The target is a DUF1816 domain-containing protein from an unclassified Pseudanabaena, and the sequence used may represent a single domain. Its binding site combines strands, a loop and neighboring helices into a largely hydrophobic surface with polar edges.

Target sequence: MGLENPNEHRSDRFNCPQWWIELFTAKPFCLYYFGAFQTFQEARILKQGFKQDLLDEGASIVCLTIKYCSPNQVTIPCSELTSQEFERLLSEVSDN

Starting design, an 88-residue minibinder: SEEEVKKLREKYLKILEELSEGVPESLKEKLKKLLSSEEAKDFFSKLKEFDFDPEEVIEVMIKMVQQGYSSEKILSIVDKFLEESAKQ

Predicted starting complex, target first:
């Protein structure tokens, strides 16, 4: 019974943006992505747990954002952030 | 205490010297002036309460100064990072 689309033989891994929790921390200064989630609501429900996990490890939360994206790396120390990404994060912190 | 703030400031200045070897001298002096300033006193008072890694703080400051941030903005942003941390 499991009729399949004939095109399913091909790899479909070339672009898959989904919902992610983006967390920027201090102690260490680091950018984390947790996910992927199928919906914004799913990320919203789970975000407090991921936040608490980082707090339990001794980190401090600088900002948390739920984003529709495809991160290439899910743990990025501040030293490895691109200039563009670093400026975006600083802008988000300083404009509040 | 004021003595603890002075020791922390001296520690940060030493780490800046160690980590800034490839940084243009004018930018390094800008950060030295910032860390030595009266405006930084409040910043160091907060730092002694929150066990931050001084090398990480200095690396962030170096990155900001290399991207053209003013000394005032650098101190303000890092201070805001510390304040957000304190809310946790």
């Amino acid at each position: 019974m499991g009729l399949e689309n004939p095109n399913e033989h091909r790899s479909d891994r070339f672009n898959c943006p989904q919902w992610w929790i983006e967390l920027f921390t201090a102690k260490p200064f680091c950018l984390y992505y947790f996910g992927a989630f199928q919906t914004f609501q799913e990320a919203r429900i789970l975000k407090q747990g991921f936040k608490q996990d980082l707090l339990d490890e001794g980190a401090s939360i600088v900002c948390l954002t739920i984003k529709y994206c495809s991160p290439n790396q899910v743990t990025i120390p501040c030293s490895e952030l691109t200039s563009q990404e670093f400026e975006r994060l600083l802008s988000e912190v300083s404009d509040n | 205490s004021e003595e603890e703030v002075k020791k922390l400031r001296e520690k940060y200045l030493k780490i800046l010297e160690e980590l800034s070897e490839g940084v243009p001298e004018s930018l390094k002096e800008k950060l030295k002036k910032l860390l030595s300033s009266e405006e930084a006193k409040d910043f160091f008072s907060k730092l002694k309460e929150f066990d931050f890694d001084p090398e990480e703080v200095i690396e962030v400051m170096i990155k900001m100064v290399q991207q053209g941030y003013s000394s005032e903005k650098i101190l303000s942003i890092v201070d805001k990072f510390l304040e957000e941390s304190a809310k946790q």

The binder initially lays its fourth and fifth helices across target Phe29, Val62, Phe86 and Leu90. All structures here are computed, so every effect on binding is a prediction rather than a measurement. Each round mutates the current lead, the best binder so far, and is compared with it.

## Round 1: Glu56Leu

Binder Glu56 rests against target Pro28 and Phe29 and hydrogen bonds to the Phe29 backbone. Replacing it with leucine is predicted to impair binding. The variant cannot be placed reliably on the target, possibly because leucine cannot accept that hydrogen bond. The starting design stays.

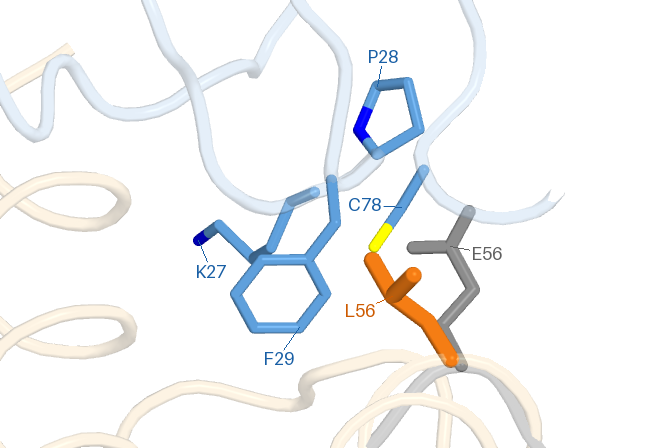
Glu56Leu overlaid on the earlier pose, with the old side chain in gray, the new one in orange, and target Lys27, Pro28, Phe29 and Cys78 in blue. These views use one predicted model apiece and draw its polar contacts as dashes; some don't hold up in repeat predictions, and the text doesn't count them.

## Round 2: Ser85Thr

Ser85, in the binder's fifth helix, only grazes target Ala26 and Ser60. Threonine gives a large predicted gain, and this variant becomes the current lead. Thr85 lightly touches target Ser60, Ile61 and Val62, while other contacts rearrange and binder Asp51 gains a salt bridge to target Lys27. The added methyl may help seat the helix against the strand, but such light contacts do not explain the size of the gain.

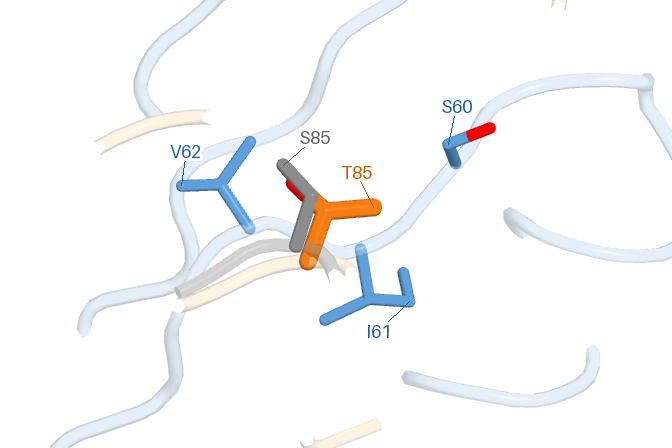
Ser85Thr beside target Ser60, Ile61 and Val62, with the old binder overlaid on the new pose.

## Round 3: Val60Ala

Val60, in the binder's fourth helix, sits against target Phe29 and Phe86. Trimming it to alanine is predicted to destabilize the complex severely, and the mutation is dropped. No dependable pose emerges. A single methyl probably leaves the space beside these aromatic rings underfilled.

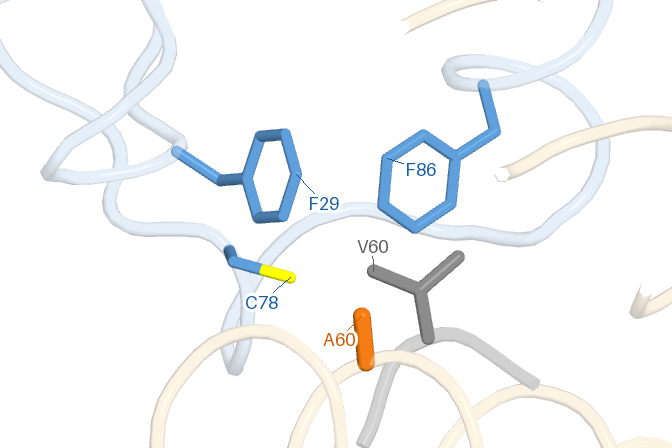
Val60Ala with target Phe29, Cys78 and Phe86.

## Round 4: Tyr69Met

Binder loop residue Tyr69 contacts target Ser83 and hydrogen bonds to target Glu87. Methionine is expected to reduce affinity and is not kept. Met69 instead meets target Leu90, the binder shifts, and the salt bridge to target Lys27 disappears. Losing tyrosine's ring and hydroxyl may loosen this edge of the interface.

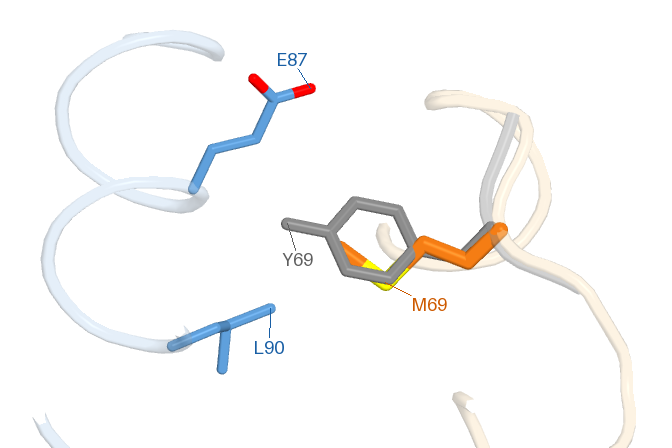
Tyr69Met near target Glu87 and Leu90, with the old binder overlaid on the new pose.

## Round 5: Glu84Leu + Gln88Glu

Binder Glu84 touches target Val62 and Val93. Binder Gln88 lies along target Ile61 and Val62, hydrogen bonding to the latter's backbone and to target Lys51. The pair brings a large predicted loss and is discarded. With no reliable pose, the cause is uncertain: glutamate lacks glutamine's hydrogen-bond donor, which may matter beside a strand, but either mutation could be responsible.

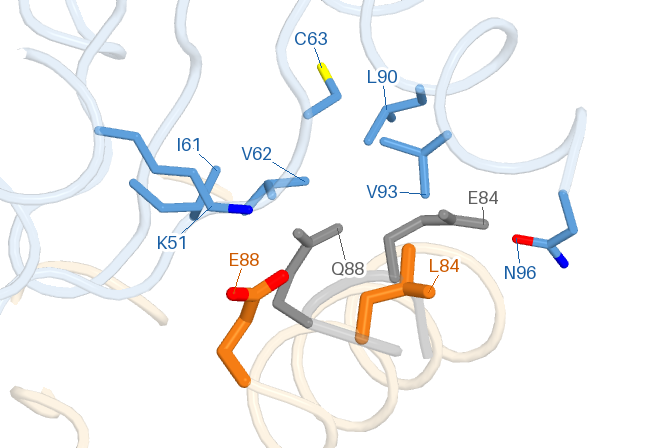
Glu84Leu + Gln88Glu with target Lys51, Ile61, Val62, Cys63, Leu90, Val93 and Asn96.

## Round 6: Ser26Asp + Val60Phe

Ser26, in the binder's second helix, has no lasting target contact, whereas binder Val60 meets target Phe29 and Phe86. Together the mutations are predicted to improve binding, and both pass into the current lead. The pose shifts, and Phe60 keeps both aromatic partners while also reaching target Cys78 and Leu90. Because Asp26 remains unengaged, fuller hydrophobic packing is the likelier cause, although it is not tested alone.

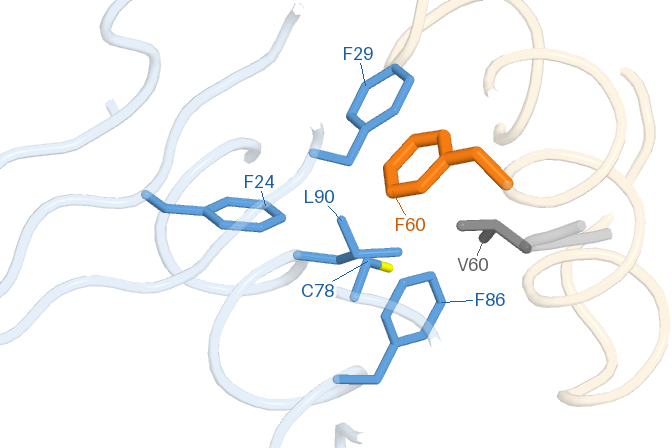
Val60Phe among target Phe24, Phe29, Cys78, Phe86 and Leu90.

## Round 7: Phe60Thr + Gln67His

Binder Phe60 lies among target Phe29, Cys78, Phe86 and Leu90, while binder Gln67 touches Phe86 and hydrogen bonds to target Ser83. This pair is predicted to diminish binding sharply and is rejected. Thr60 no longer reaches Cys78 or Leu90, and His67 bonds to the Ser83 side chain but loses its backbone. A smaller, more polar residue at 60 probably fills the hollow poorly, though histidine may share the cost.

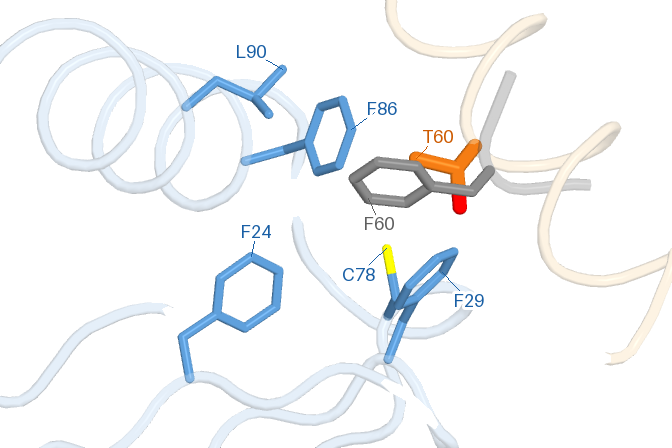
Phe60Thr with target Phe24, Phe29, Cys78, Phe86 and Leu90.

## Round 8: Phe60Tyr + Tyr69Thr

Binder Phe60 occupies the same hydrophobic hollow, and binder Tyr69 now leans on target Leu90. The result of mutating both is a large predicted loss, so the current lead stands. The variant has no trustworthy placement. Burying a hydroxyl at 60 could be costly, as could removing the ring at 69.

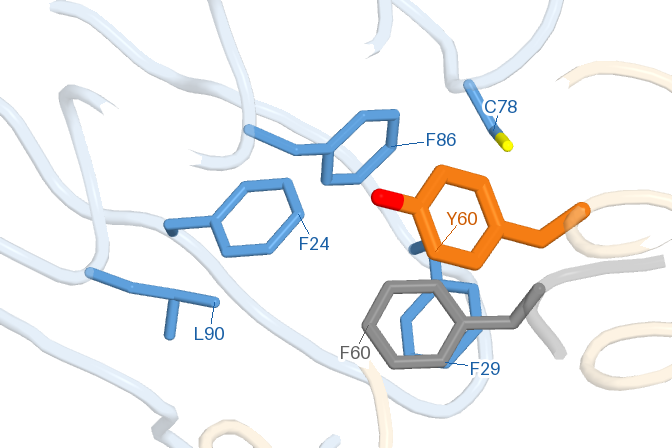
Phe60Tyr with target Phe24, Phe29, Cys78, Phe86 and Leu90.

## Round 9: Lys80Leu + Phe81Ala

Binder Lys80 hydrogen bonds to the backbones of target Val93 and Asn96, and binder Phe81 contacts target Phe24, Phe29, Val62 and Val93. Predicted binding is essentially unchanged, and neither mutation is kept. Ala81 only brushes the surface, but Leu80 meets target Val62 and binder Phe60 reaches target Phe24. This repacking may compensate for the missing ring.

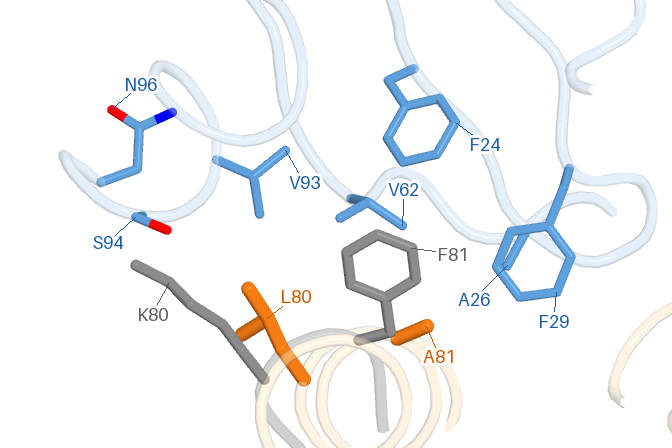
Lys80Leu + Phe81Ala with target Phe24, Ala26, Phe29, Val62, Val93, Ser94 and Asn96.

## Round 10: Glu56Gln + Glu84Gln

Binder Glu56 bonds to the backbone of target Phe29, while binder Glu84 skims target Ile61 and Val62. Converting both acids to amides is expected to reduce affinity, leaving the current lead in place. Gln56 still touches target Pro28 and Phe29 but loses the hydrogen bond, and Gln84 stays marginal. The loop's backbone may prefer a charged acceptor, although the two effects are not separated.

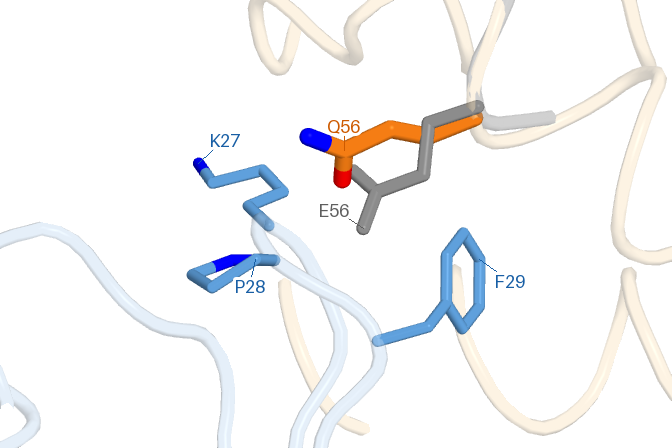
Glu56Gln beside target Lys27, Pro28 and Phe29.

## Round 11: Phe50Leu + Phe81Ile

Phe50, in the binder's third helix, has no consistent target contact in the current lead, whereas binder Phe81 touches target Phe24, Phe29, Val62 and Val93. The pair is predicted to stabilize the complex and is carried forward. Leu50 makes a backbone hydrogen bond to target Lys27, which loses its salt bridge to binder Asp51, and Ile81 retains only Val62. A smaller residue at 81 might fit better alongside binder Phe60, but the contacts neither clearly explain the gain nor assign it to one mutation.

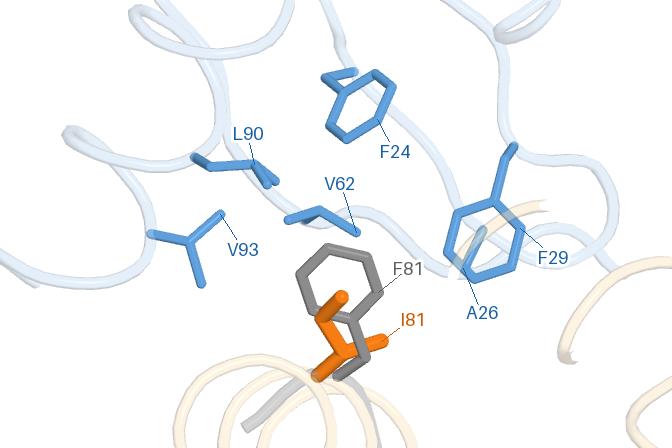
Phe81Ile with target Phe24, Ala26, Phe29, Val62, Leu90 and Val93.

## Round 12: Glu56Asp

Binder Glu56 still contacts target Pro28 and Phe29 and bonds to the Phe29 backbone. Shortening it to aspartate leaves expected affinity about the same, so glutamate stays. Asp56 preserves these interactions, suggesting that the carboxylate matters more than side-chain length.

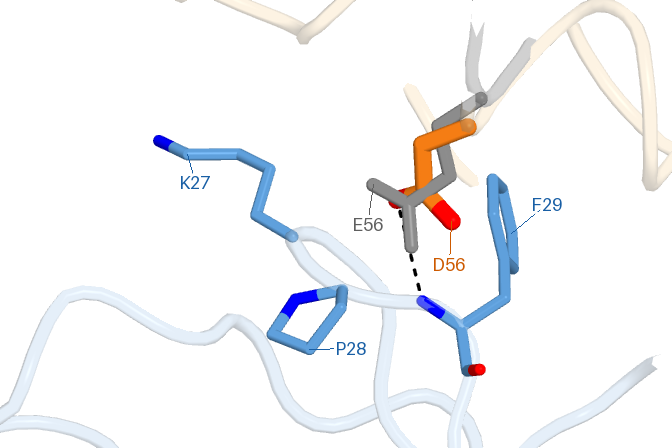
Glu56Asp beside target Lys27, Pro28 and Phe29.

## Round 13: Glu56Leu + Lys63Arg

Binder Glu56 holds the target loop at Phe29, while binder Lys63 lies against target Cys78 and Phe86 and bonds to the backbone of target Leu81. The combination is predicted to impair binding and is set aside. Arg63 bonds to the backbones of target Cys78, Leu81 and Thr82, but Leu56 scarcely reaches the loop, and binder Leu50 loses its bond to target Lys27. In line with round 1, losing the carboxylate probably outweighs anything arginine adds.

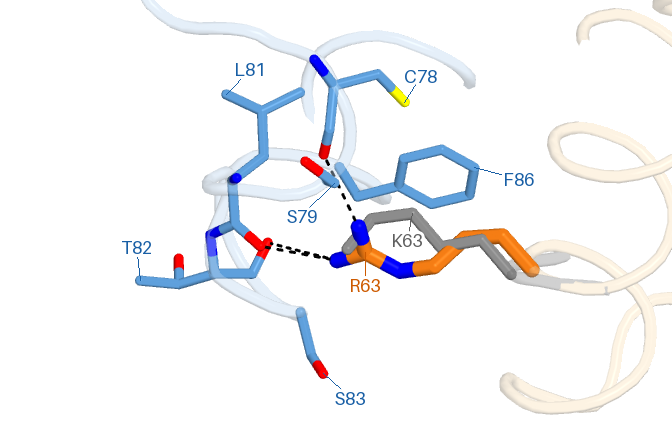
Lys63Arg with target Cys78, Ser79, Leu81, Thr82, Ser83 and Phe86.

## Round 14: Met64Gln + Tyr69Glu

Binder Met64 covers target Phe86 and Leu90, and binder Tyr69 also touches Leu90. These polar replacements are predicted to destabilize the complex greatly and are not retained. In a shifted pose, Gln64 only grazes target Ser83 and Phe86, Glu69 bonds to Ser83, and binder Phe60 loses Leu90. Stripping nonpolar cover from this target helix is the likely cause.

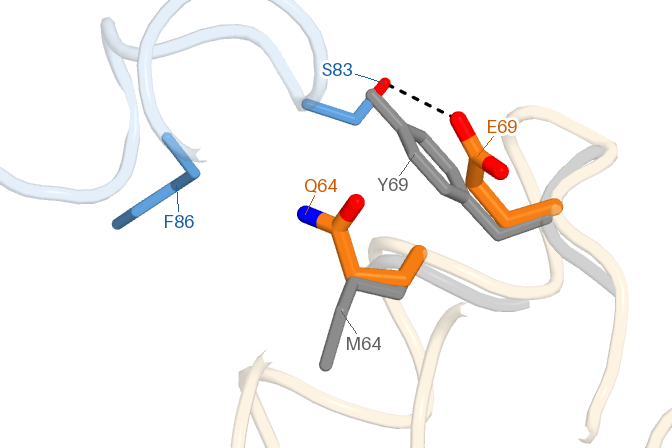
Met64Gln + Tyr69Glu near target Ser83 and Phe86, with the old binder overlaid on the new pose.

## Round 15: Pro24Ala + Lys41Asp

Neither Pro24, in a binder loop, nor Lys41, in its third helix, steadily contacts the target. The mutations are predicted to be roughly neutral, and the current lead is unchanged. Both new residues also stay off the interface, which probably explains the tolerance.

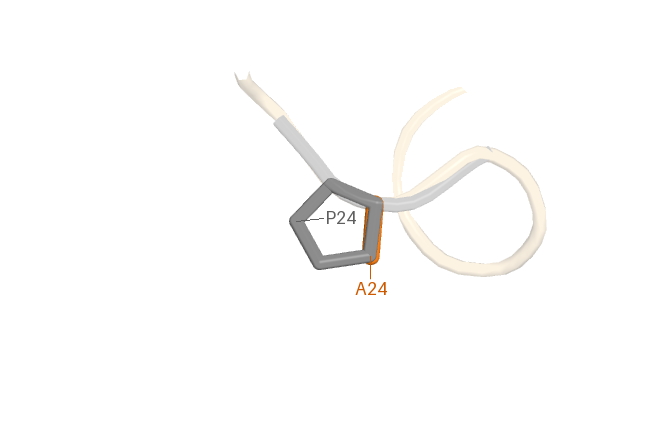
Pro24Ala, with no target residue close enough to draw.

## Round 16: Glu56Asp + Glu59Val

Binder Glu56 engages target Pro28 and Phe29, while binder Glu59 has no regular partner on the target. No appreciable gain or loss is predicted, and the pair is not adopted. Asp56 again keeps the backbone hydrogen bond, and Val59 reaches target Ser79. Contact with this small polar residue apparently adds little.

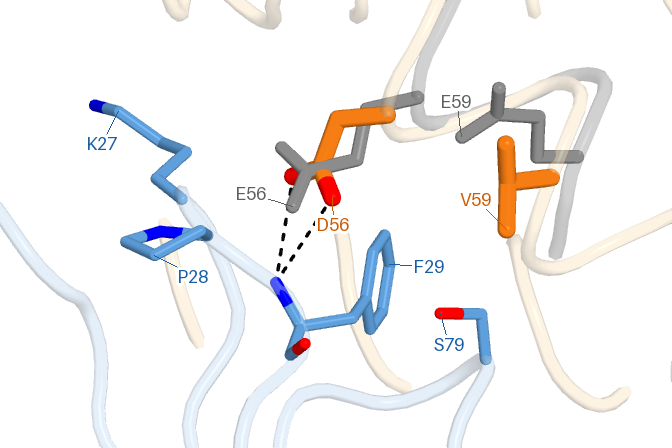
Glu56Asp + Glu59Val with target Lys27, Pro28, Phe29 and Ser79.

## Round 17: Asp51Lys + Leu82Val

Binder Asp51 now has only a glancing contact with target Lys27, and binder Leu82 has no persistent target contact. Expected affinity holds about level, and the current lead remains. Lys51 likewise brushes Lys27, and Val82 stays unengaged. Tolerance of the charge reversal suggests that this design does not depend on the earlier salt bridge.

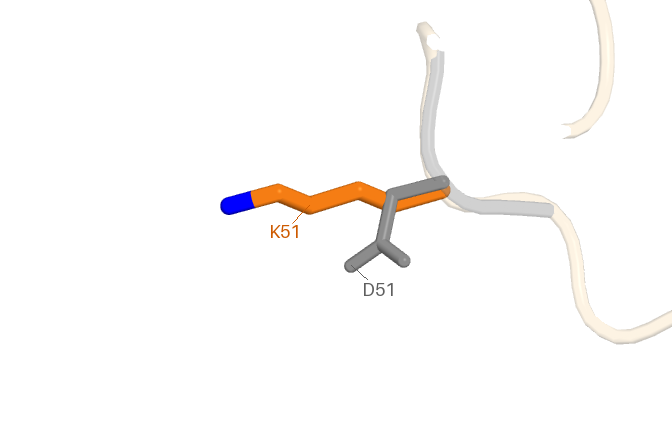
Asp51Lys, with no target residue near enough to be shown.

## Round 18: Gln67Ile

Binder Gln67 touches target Ser83 and Phe86 and bonds to the Ser83 backbone. Isoleucine makes little difference to predicted binding and is not kept. Ile67 loses the hydrogen bond but retains both neighbors and adds target Glu87, so extra packing may offset the loss.

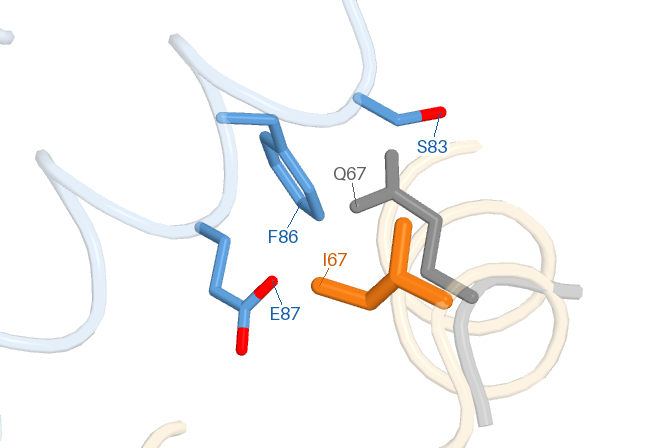
Gln67Ile beside target Ser83, Phe86 and Glu87.

## Final design and target preferences

The best design comes from round 11 and carries Ser26Asp + Phe50Leu + Val60Phe + Phe81Ile + Ser85Thr. Together these mutations are predicted to boost binding greatly over the start, and the interface is modeled with confidence.

Final sequence: SEEEVKKLREKYLKILEELSEGVPEDLKEKLKKLLSSEEAKDFFSKLKELDFDPEEVIEFMIKMVQQGYSSEKILSIVDKILEETAKQ

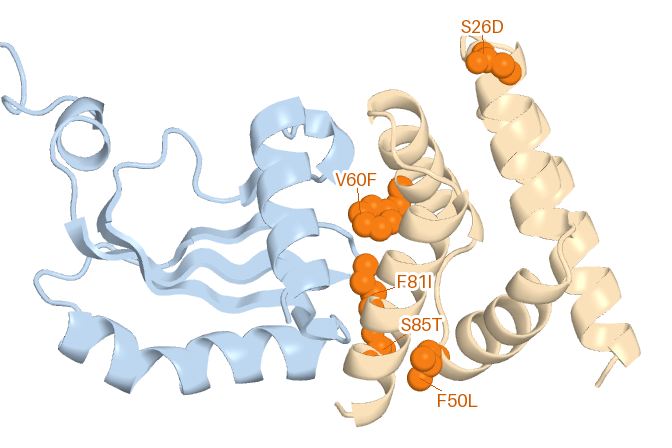
The final complex, with the target in pale blue, the binder in pale orange and side chains that differ from the start as orange spheres.

The predictions favor a well-filled hydrophobic center. Phenylalanine at binder position 60 spans target Phe24, Phe29, Cys78, Phe86 and Leu90, while binder Met64, Tyr69 and Ile77 help cover Leu90. Beside this center, they favor a carboxylate at binder position 56, either glutamate or aspartate, to bond to the target Phe29 backbone. Along the target strand, the preferred design has binder Thr85 bonding to target Ser60, binder Gln88 bonding to the target Ile61 backbone, and binder Ile81 against target Val62. Binder position 81 need not be aromatic when Phe60 is present, and position 67 accepts glutamine or isoleucine.

The predictions argue against alanine at binder position 60, leucine at 56 and methionine at 69. Paired mutations also cast doubt on threonine or tyrosine at 60, glutamine at 56 or 64, threonine or glutamate at 69, and Glu84Leu + Gln88Glu. Extra contacts at the rim appear to do less for predicted affinity than keeping the center filled and the target loop hydrogen bonded.